# Nanobody design review: an FeS cluster biogenesis domain-containing protein

The target is an FeS cluster biogenesis domain-containing protein from Thermoactinomycetaceae, possibly a single domain of it: MNIQVSELALAKMKWLIWQEQSTAPLVFRVISLTSGCGAPTFALEMTEPTPAFHTKRIDGVLFAWLPQDAKWMDGLVIDLNRENGKFSIYHPHPSFMSSCPFE

The starting binder is a nanobody (VHH): QVQLQESGGGLVQPGGSLRLSCAASGFTFSSYEMSWVRQAPGKGLEVVSDINPDGSYTYYADSVRGRFTISRDNAKNTLYLQMNSLKPEDTAVYYCAKGDLGGNYRFISYRGPGTQVTVSS

Predicted structure:
Amino acid sequence: MNIQVSELALAKMKWLIWQEQSTAPLVFRVISLTSGCGAPTFALEMTEPTPAFHTKRIDGVLFAWLPQDAKWMDGLVIDLNRENGKFSIYHPHPSFMSSCPFE
Amino acid sequence: QVQLQESGGGLVQPGGSLRLSCAASGFTFSSYEMSWVRQAPGKGLEVVSDINPDGSYTYYADSVRGRFTISRDNAKNTLYLQMNSLKPEDTAVYYCAKGDLGGNYRFISYRGPGTQVTVSS
């Protein structure tokens, strides 16, 4: 599993973990969003781990995915837009995208 | 401690209406973008609607535009979704989500346990 996460995105993730003040460990999970049969979009979810998650630690931040999601997550880029402070999540080469997000 | 609790789901006939509510506590509700997301059986999450902190900007998925209306009451820390002209395709668990889900840049920090909406004849 190779996910490219920028230094700014990692810094914001660490800040979000600290701000939540959770007593349980927190992981970041990429989820694929549906918008009908248009191009897929992604969201970043901060949540508590479950036994079903596979995990990887990147620079102190714990990332998680379900086994069935691994094939579309490899090569994913997570960056932070400097202009508005929001995450940008994309594939640099989306050759495996379908007309529906989960195909 | 952030808490989100959805209510107002149920069984309704096609063409019917429901109003979902989400009670929020444990954070400054008026400072956050809030969203409704849904998950149909066997499908991924779909962003249904977003609303900015003061309620001046809203977003709707094409599948619900013209039928659903998001609103918020910052004095009551409550998010709403008015669902009209319901279709069987609207059958899903509906979640209240805290975080910025608008545009191409999306983040969820919390979501509630959800409320089931079933549209069936």

The site on the target includes the strands Phe42 to Met46 and Gly85 to Ile89, a helical face bearing Lys12, Leu16, Gln19 and Glu20, and loop residues such as Leu33, Thr34 and Pro40. Numbering is sequential along each chain and follows no antibody scheme.

Every structure here is computed, and every binding outcome is inferred from those models without measurement. Each mutant is compared with the parent sequence, the best design up to that point.

## Binder CDR3, positions 104 to 109

Y105E+F107E is predicted to be deleterious. It trades aromatic rings for carboxylates, but neither the starting design nor the mutant can be placed reliably on the target, so contacts offer no explanation.

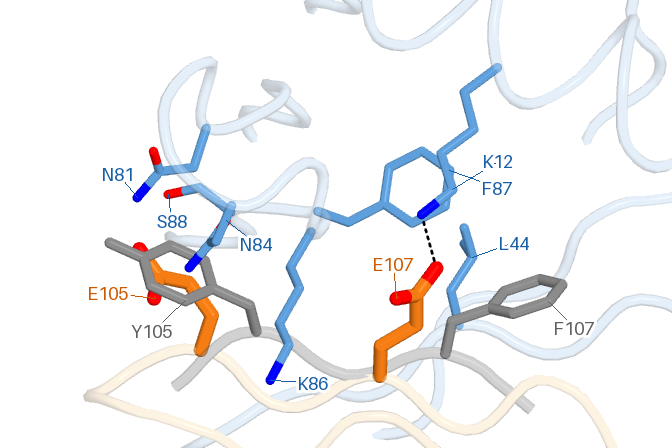
Y105E+F107E near target Lys12, Leu44, Lys86 and Phe87, with old side chains gray, new ones orange and target residues blue. Only one of the repeated predictions is pictured each time, with dashes for its possible hydrogen bonds; the description keeps to bonds found in a majority of the models.

With F107S, predicted binding is weaker. A small hydroxyl-bearing side chain replaces the phenyl ring, and the binding mode remains uncertain.

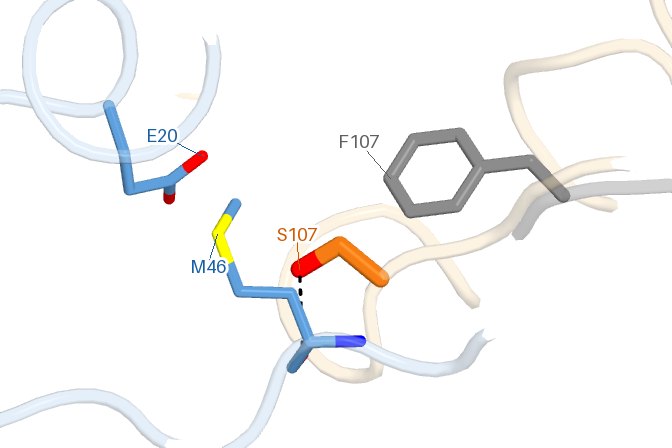
F107S near target Glu20 and Met46, with the parent overlaid on the mutant's pose.

Predicted affinity falls with I108K. The substitution puts a flexible cation in place of a branched hydrophobe, again without a dependable model of the complex.

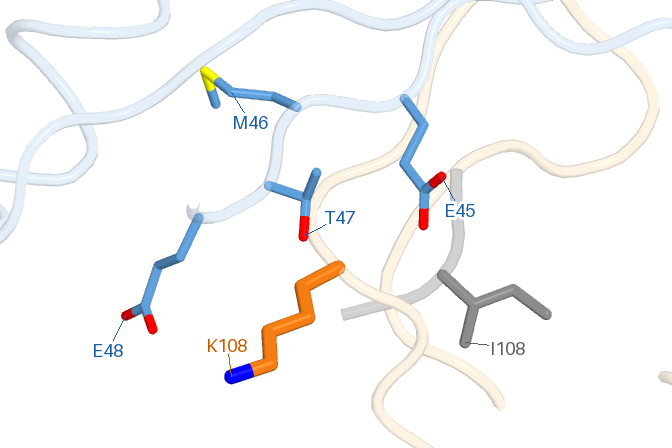
I108K beside target Glu45 to Glu48, with the parent overlaid on the mutant's pose.

N104F+R106M+S109K gives weaker predicted binding. Adding nonpolar side chains and moving the positive charge along the loop does not settle the nanobody onto the target.

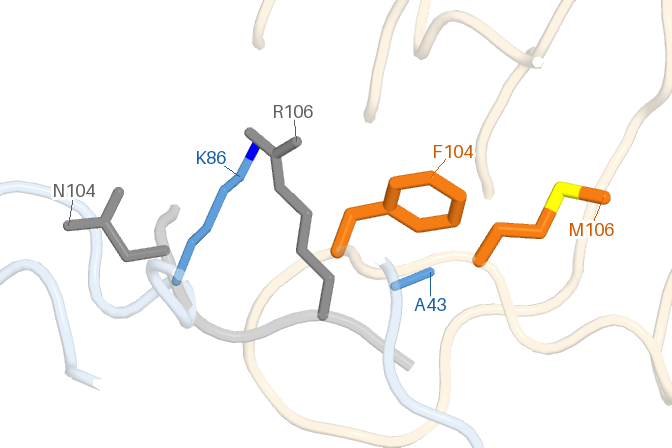
N104F and R106M near target Ala43 and Lys86, with the parent overlaid on the mutant's pose.

F107R is predicted to be deleterious, and the docking stays unresolved. Serine and arginine each do worse than phenylalanine, which suggests that binder position 107 prefers a nonpolar side chain.

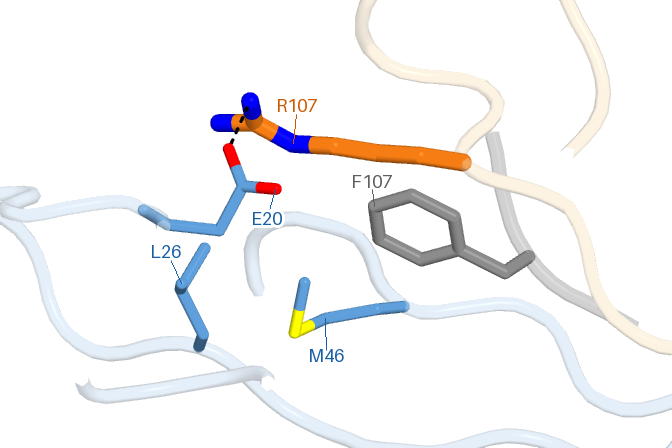
F107R near target Glu20, Leu26 and Met46, with the parent overlaid on the mutant's pose.

With Y105M+R106Y, predicted affinity rises sharply, and this mutant becomes the parent sequence. A well-defined complex now appears. Binder Met105 nestles against target Phe42, Leu44, Phe87, Ser88 and Ile89, while binder Tyr106 rests on target Ala43 and pairs its backbone with those of Phe42 and Leu44. Flexible methionine plausibly fills the hydrophobic space between the strands as CDR3 joins a strand edge, although neither substitution can be credited alone.

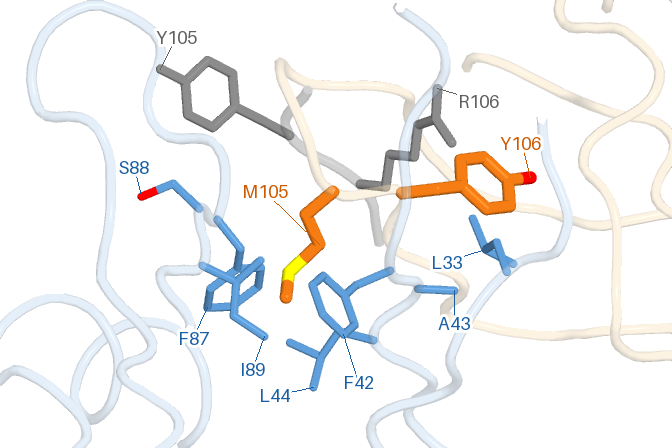
Y105M+R106Y with target Phe42 to Leu44 and Phe87 to Ile89.

## Along target Pro40 to Met46

L101R is predicted to be beneficial and is carried forward. Like leucine, the arginine lies against target Pro40 and hydrogen bonds through its backbone to target Lys86. Binder Asn104 loses its backbone pairing with target Thr41, so the contacts do not account for the gain.

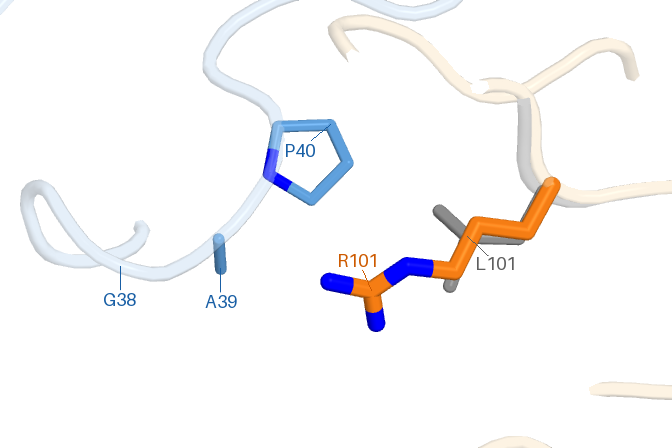
L101R beside target Gly38, Ala39 and Pro40.

Predicted binding is much weaker with F107I+S109G. In the parent, binder Phe107 sits among target Leu16, Phe28, Leu44, Met46 and Phe87, and binder Ser109 grazes Met46. The mutant has no reliable placement. A β-branched isoleucine may fit that pocket poorly, or glycine may loosen the loop.

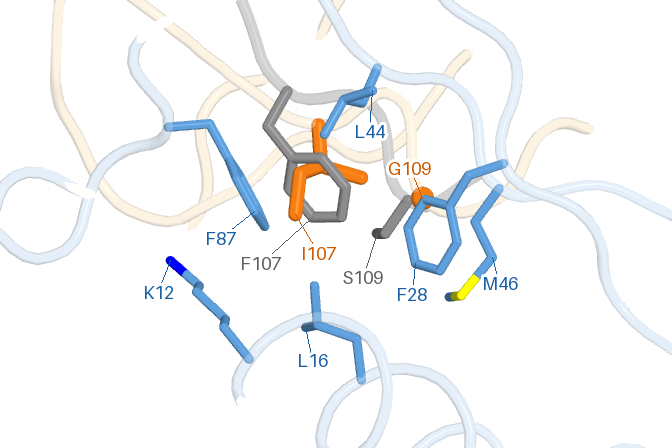
F107I+S109G with target Leu16, Phe28, Leu44, Met46 and Phe87.

## Around target Lys12 and Lys86

D100E is predicted to be neutral, and the parent keeps Asp100. The longer glutamate retains aspartate's contact with target Lys86 and reaches target Lys12 to form a salt bridge. The binder's Gly44 backbone also gains a hydrogen bond to target Thr34. The cost of desolvating these polar groups may offset what they add.

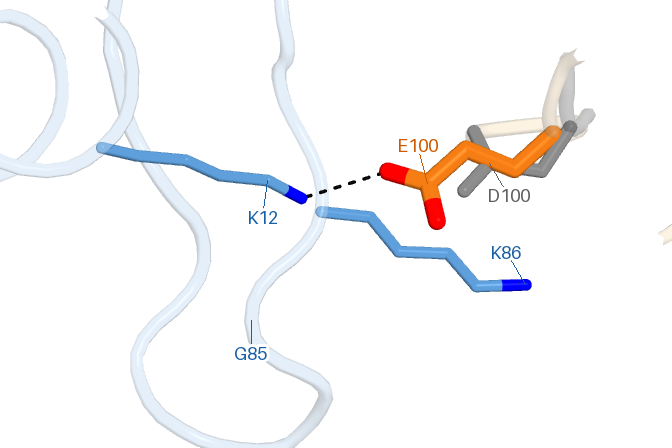
D100E with target Lys12, Gly85 and Lys86.

For D100F+R101G+M105Y, predicted affinity falls steeply. Binder Phe100 gives up the contact with target Lys86, and Gly101 keeps its backbone bond but no longer covers target Pro40. Binder Tyr105 hydrogen bonds to the target's Phe87 backbone and touches Lys86, yet loses methionine's contacts with Leu44 and Ser88. Binder Tyr106 and Phe107 also part from target Ala43 and Phe87, respectively. The lost packing apparently outweighs new polar contacts, including a salt bridge from binder Lys98 to target Glu20.

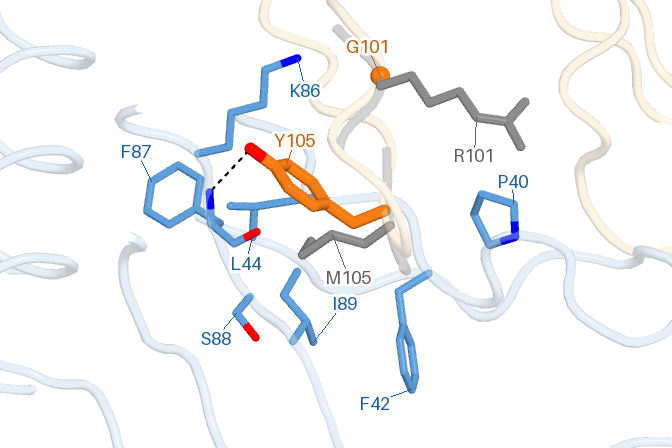
R101G and M105Y with target Pro40, Phe42, Leu44 and Lys86 to Ile89.

D100H+Y106N is predicted to be strongly deleterious, and no dependable complex remains. It removes both the acid beside target Lys86 and the ring that, in the parent, lies on target Pro40 and Ala43. Either loss could be responsible.

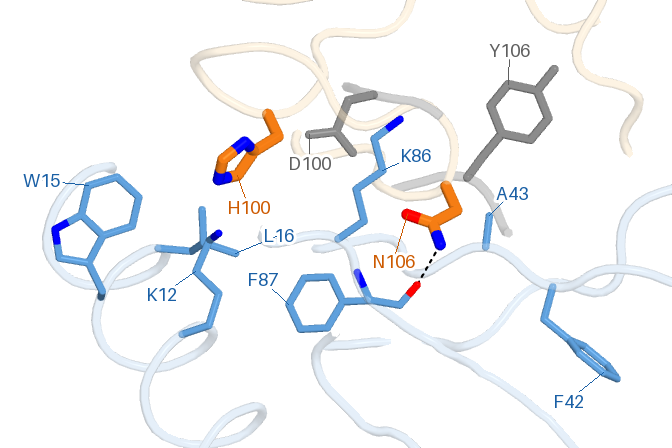
D100H+Y106N near target Lys12, Phe42, Ala43 and Lys86.

With D100T+R101K+F107L, predicted binding is far weaker. The parent's residues touch target Lys86, Pro40 and the Leu16 pocket, whereas the mutant's position is too uncertain to assign contacts. Lysine preserves the charge at 101 and leucine stays nonpolar, making the lost acid one suspect, though it is not isolated.

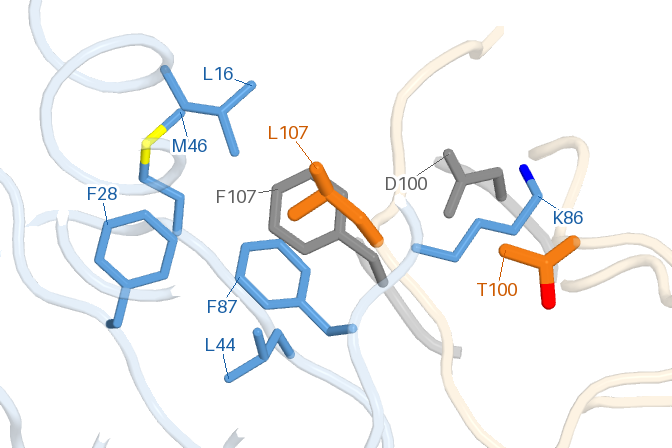
D100T and F107L with target Leu16, Phe28, Leu44, Lys86 and Phe87.

Predicted affinity falls with E33W in CDR1. Binder Glu33 forms a salt bridge with target Lys86, which tryptophan only brushes. This single substitution suggests that charge pairing is worth more here than aromatic bulk.

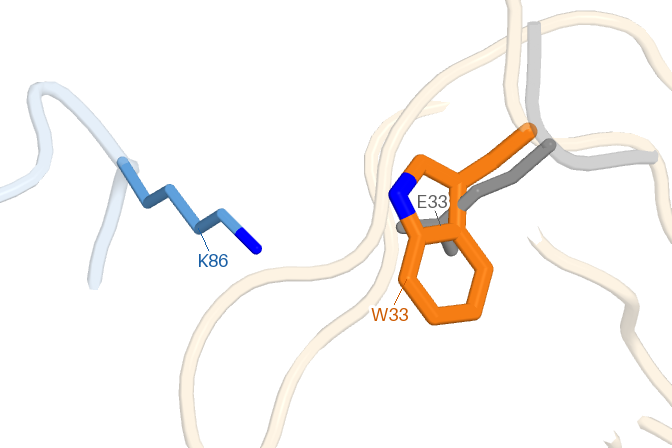
E33W beside target Lys86.

## CDR3 against the target's strands and helix

Y106A+F107L is predicted to be highly deleterious, leaving the binding mode undefined. Alanine could in principle keep the backbone bonds to target Phe42 and Leu44, but offers little to cover Pro40 and Ala43. Leucine also shrinks the side chain in the Leu16 pocket, so the cause is ambiguous.

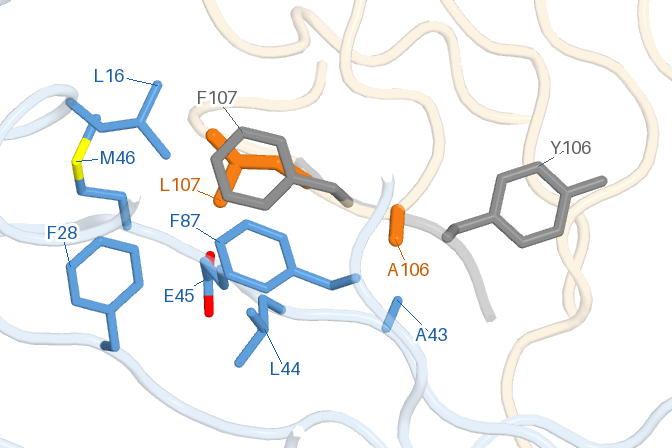
Y106A+F107L with target Leu16, Phe28, Ala43, Leu44 and Phe87.

R101N+I108M makes predicted binding much weaker, with no trustworthy docking. In the parent, binder Arg101 contacts target Pro40, while binder Ile108 leans on target Glu45 and pairs with the backbones of Leu44 and Met46. Isoleucine favors an extended strand, which methionine and the earlier lysine may support less well. Asn101 could also contribute.

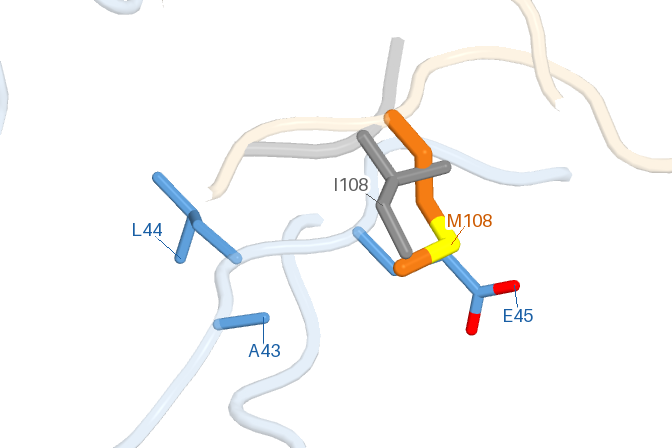
I108M beside target Ala43, Leu44 and Glu45.

With R101G+M105Y+Y106V, predicted affinity drops a long way. Binder Val106 preserves the strand pairing, but neither it nor Gly101 reaches target Pro40. Binder Tyr105 again bonds to the target's Phe87 backbone while losing Leu44 and Ser88. Binder Phe107 separates from target Phe87, and framework Leu45 loses a hydrogen bond to target Thr34. A new salt bridge between binder Asp100 and target Lys12 does not appear to compensate.

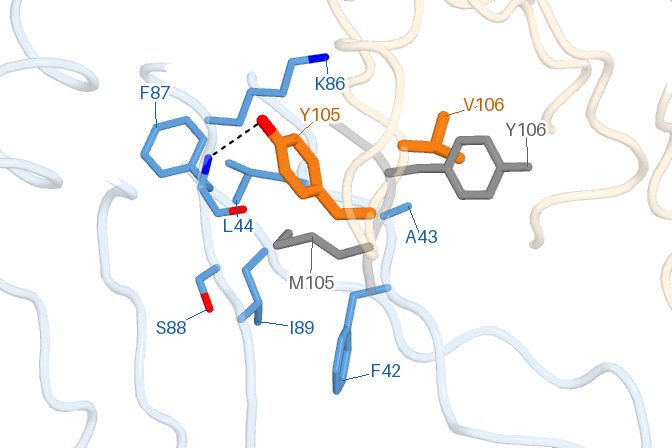
M105Y and Y106V with target Phe42 to Leu44 and Lys86 to Ile89.

M105Y+Y106R is predicted to be severely deleterious. Restoring the starting residues removes the defined complex, in which Met105 packs between the target's strands and Tyr106 runs along their edge. The pair therefore seems to matter even with Arg101 present.

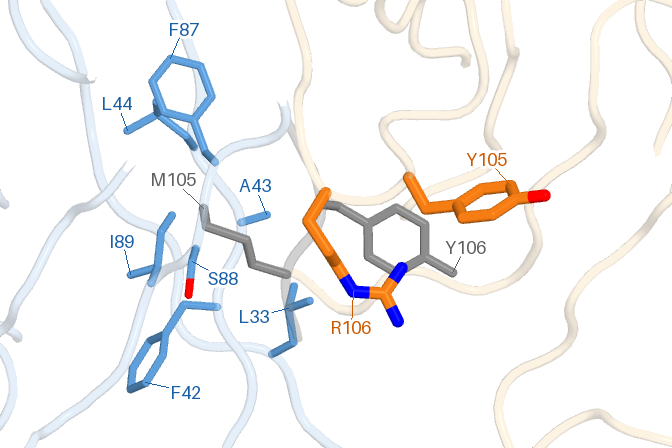
M105Y+Y106R with target Leu33, Phe42 to Leu44 and Phe87 to Ile89.

Predicted binding is far weaker for G103V+M105S. Binder Ser105 bonds to the target's Phe87 backbone and touches Ile89, but lacks methionine's reach to Phe42 and Leu44. Binder Val103 merely skims target Asn81 and Phe87, where glycine makes no lasting contact, and binder Asn104 loses its bond to the Ile89 backbone. An underfilled pocket is a likely cause, though replacing glycine may also strain the loop.

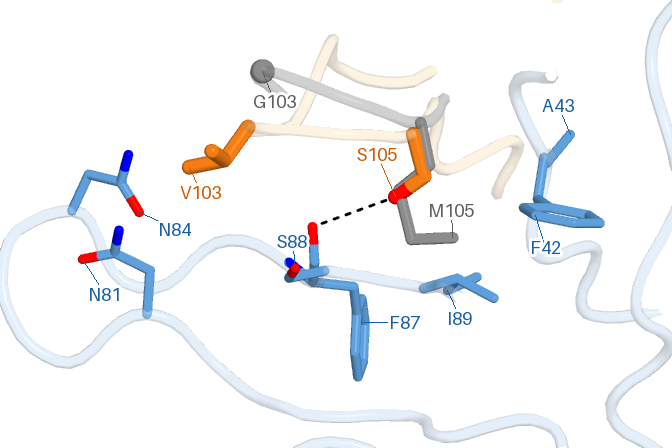
G103V+M105S with target Phe42, Asn81, Phe87 and Ile89.

With Y32F+D100E+F107L, predicted affinity rises, and all three substitutions are kept. Binder Phe32 lightly touches target Gln19, whereas tyrosine has no stable contact. Binder Glu100 adds the salt bridge to target Lys12, and Leu107 holds target Leu16, Leu44 and Phe87 while releasing Phe28 and Met46. Binder Asn104 regains its backbone pairing with target Thr41, and binder Met105 and Ile108 both meet target Ala43.

CDR3 may thus sit more snugly along the strand, but no single substitution earns the credit, and D100E alone is predicted to be neutral. Since leucine is tolerated at 107 here, the earlier losses involving F107L probably depend on its companion substitutions.

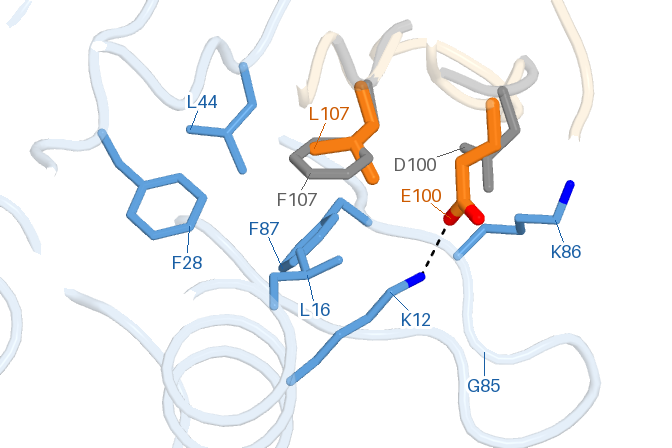
D100E and F107L with target Lys12, Leu16, Leu44, Lys86 and Phe87.

## The whole interface

The best design overall is Y32F+D100E+L101R+Y105M+R106Y+F107L, with a confidently modelled interface and much stronger predicted binding than the start: QVQLQESGGGLVQPGGSLRLSCAASGFTFSSFEMSWVRQAPGKGLEVVSDINPDGSYTYYADSVRGRFTISRDNAKNTLYLQMNSLKPEDTAVYYCAKGERGGNMYLISYRGPGTQVTVSS

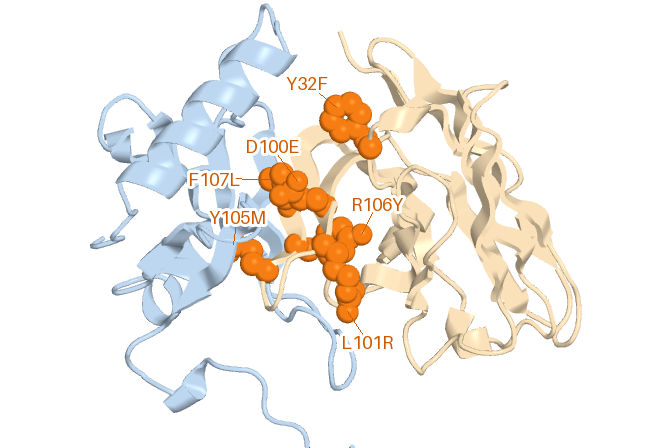
The final complex, with the target pale blue, the binder pale orange and side chains that differ from the start as orange spheres.

The predictions favor a CDR3 that pairs, through the backbones of positions 104, 106 and 108, with the target's Thr41 to Met46 segment. On the binder, they favor flexible, nonpolar methionine at 105 together with aromatic tyrosine at 106, followed by leucine or phenylalanine at 107 and β-branched isoleucine at 108.

Around that core, the preferred binder has acids at 33 and 100 facing target Lys86 and Lys12, and arginine at 101 beside target Pro40. Its framework also takes part, although these positions are untested: Leu45 and Val47 cover target Leu33, and Arg111 pairs with target Glu45 while lying close to the like-charged target Arg29.

The models disfavor serine or a charge at binder position 107, lysine at 108 and tryptophan at 33. Combinations that replace Met105 with tyrosine or serine, or remove the Tyr106 ring, also lower predicted affinity sharply, even when they add a hydrogen bond or salt bridge.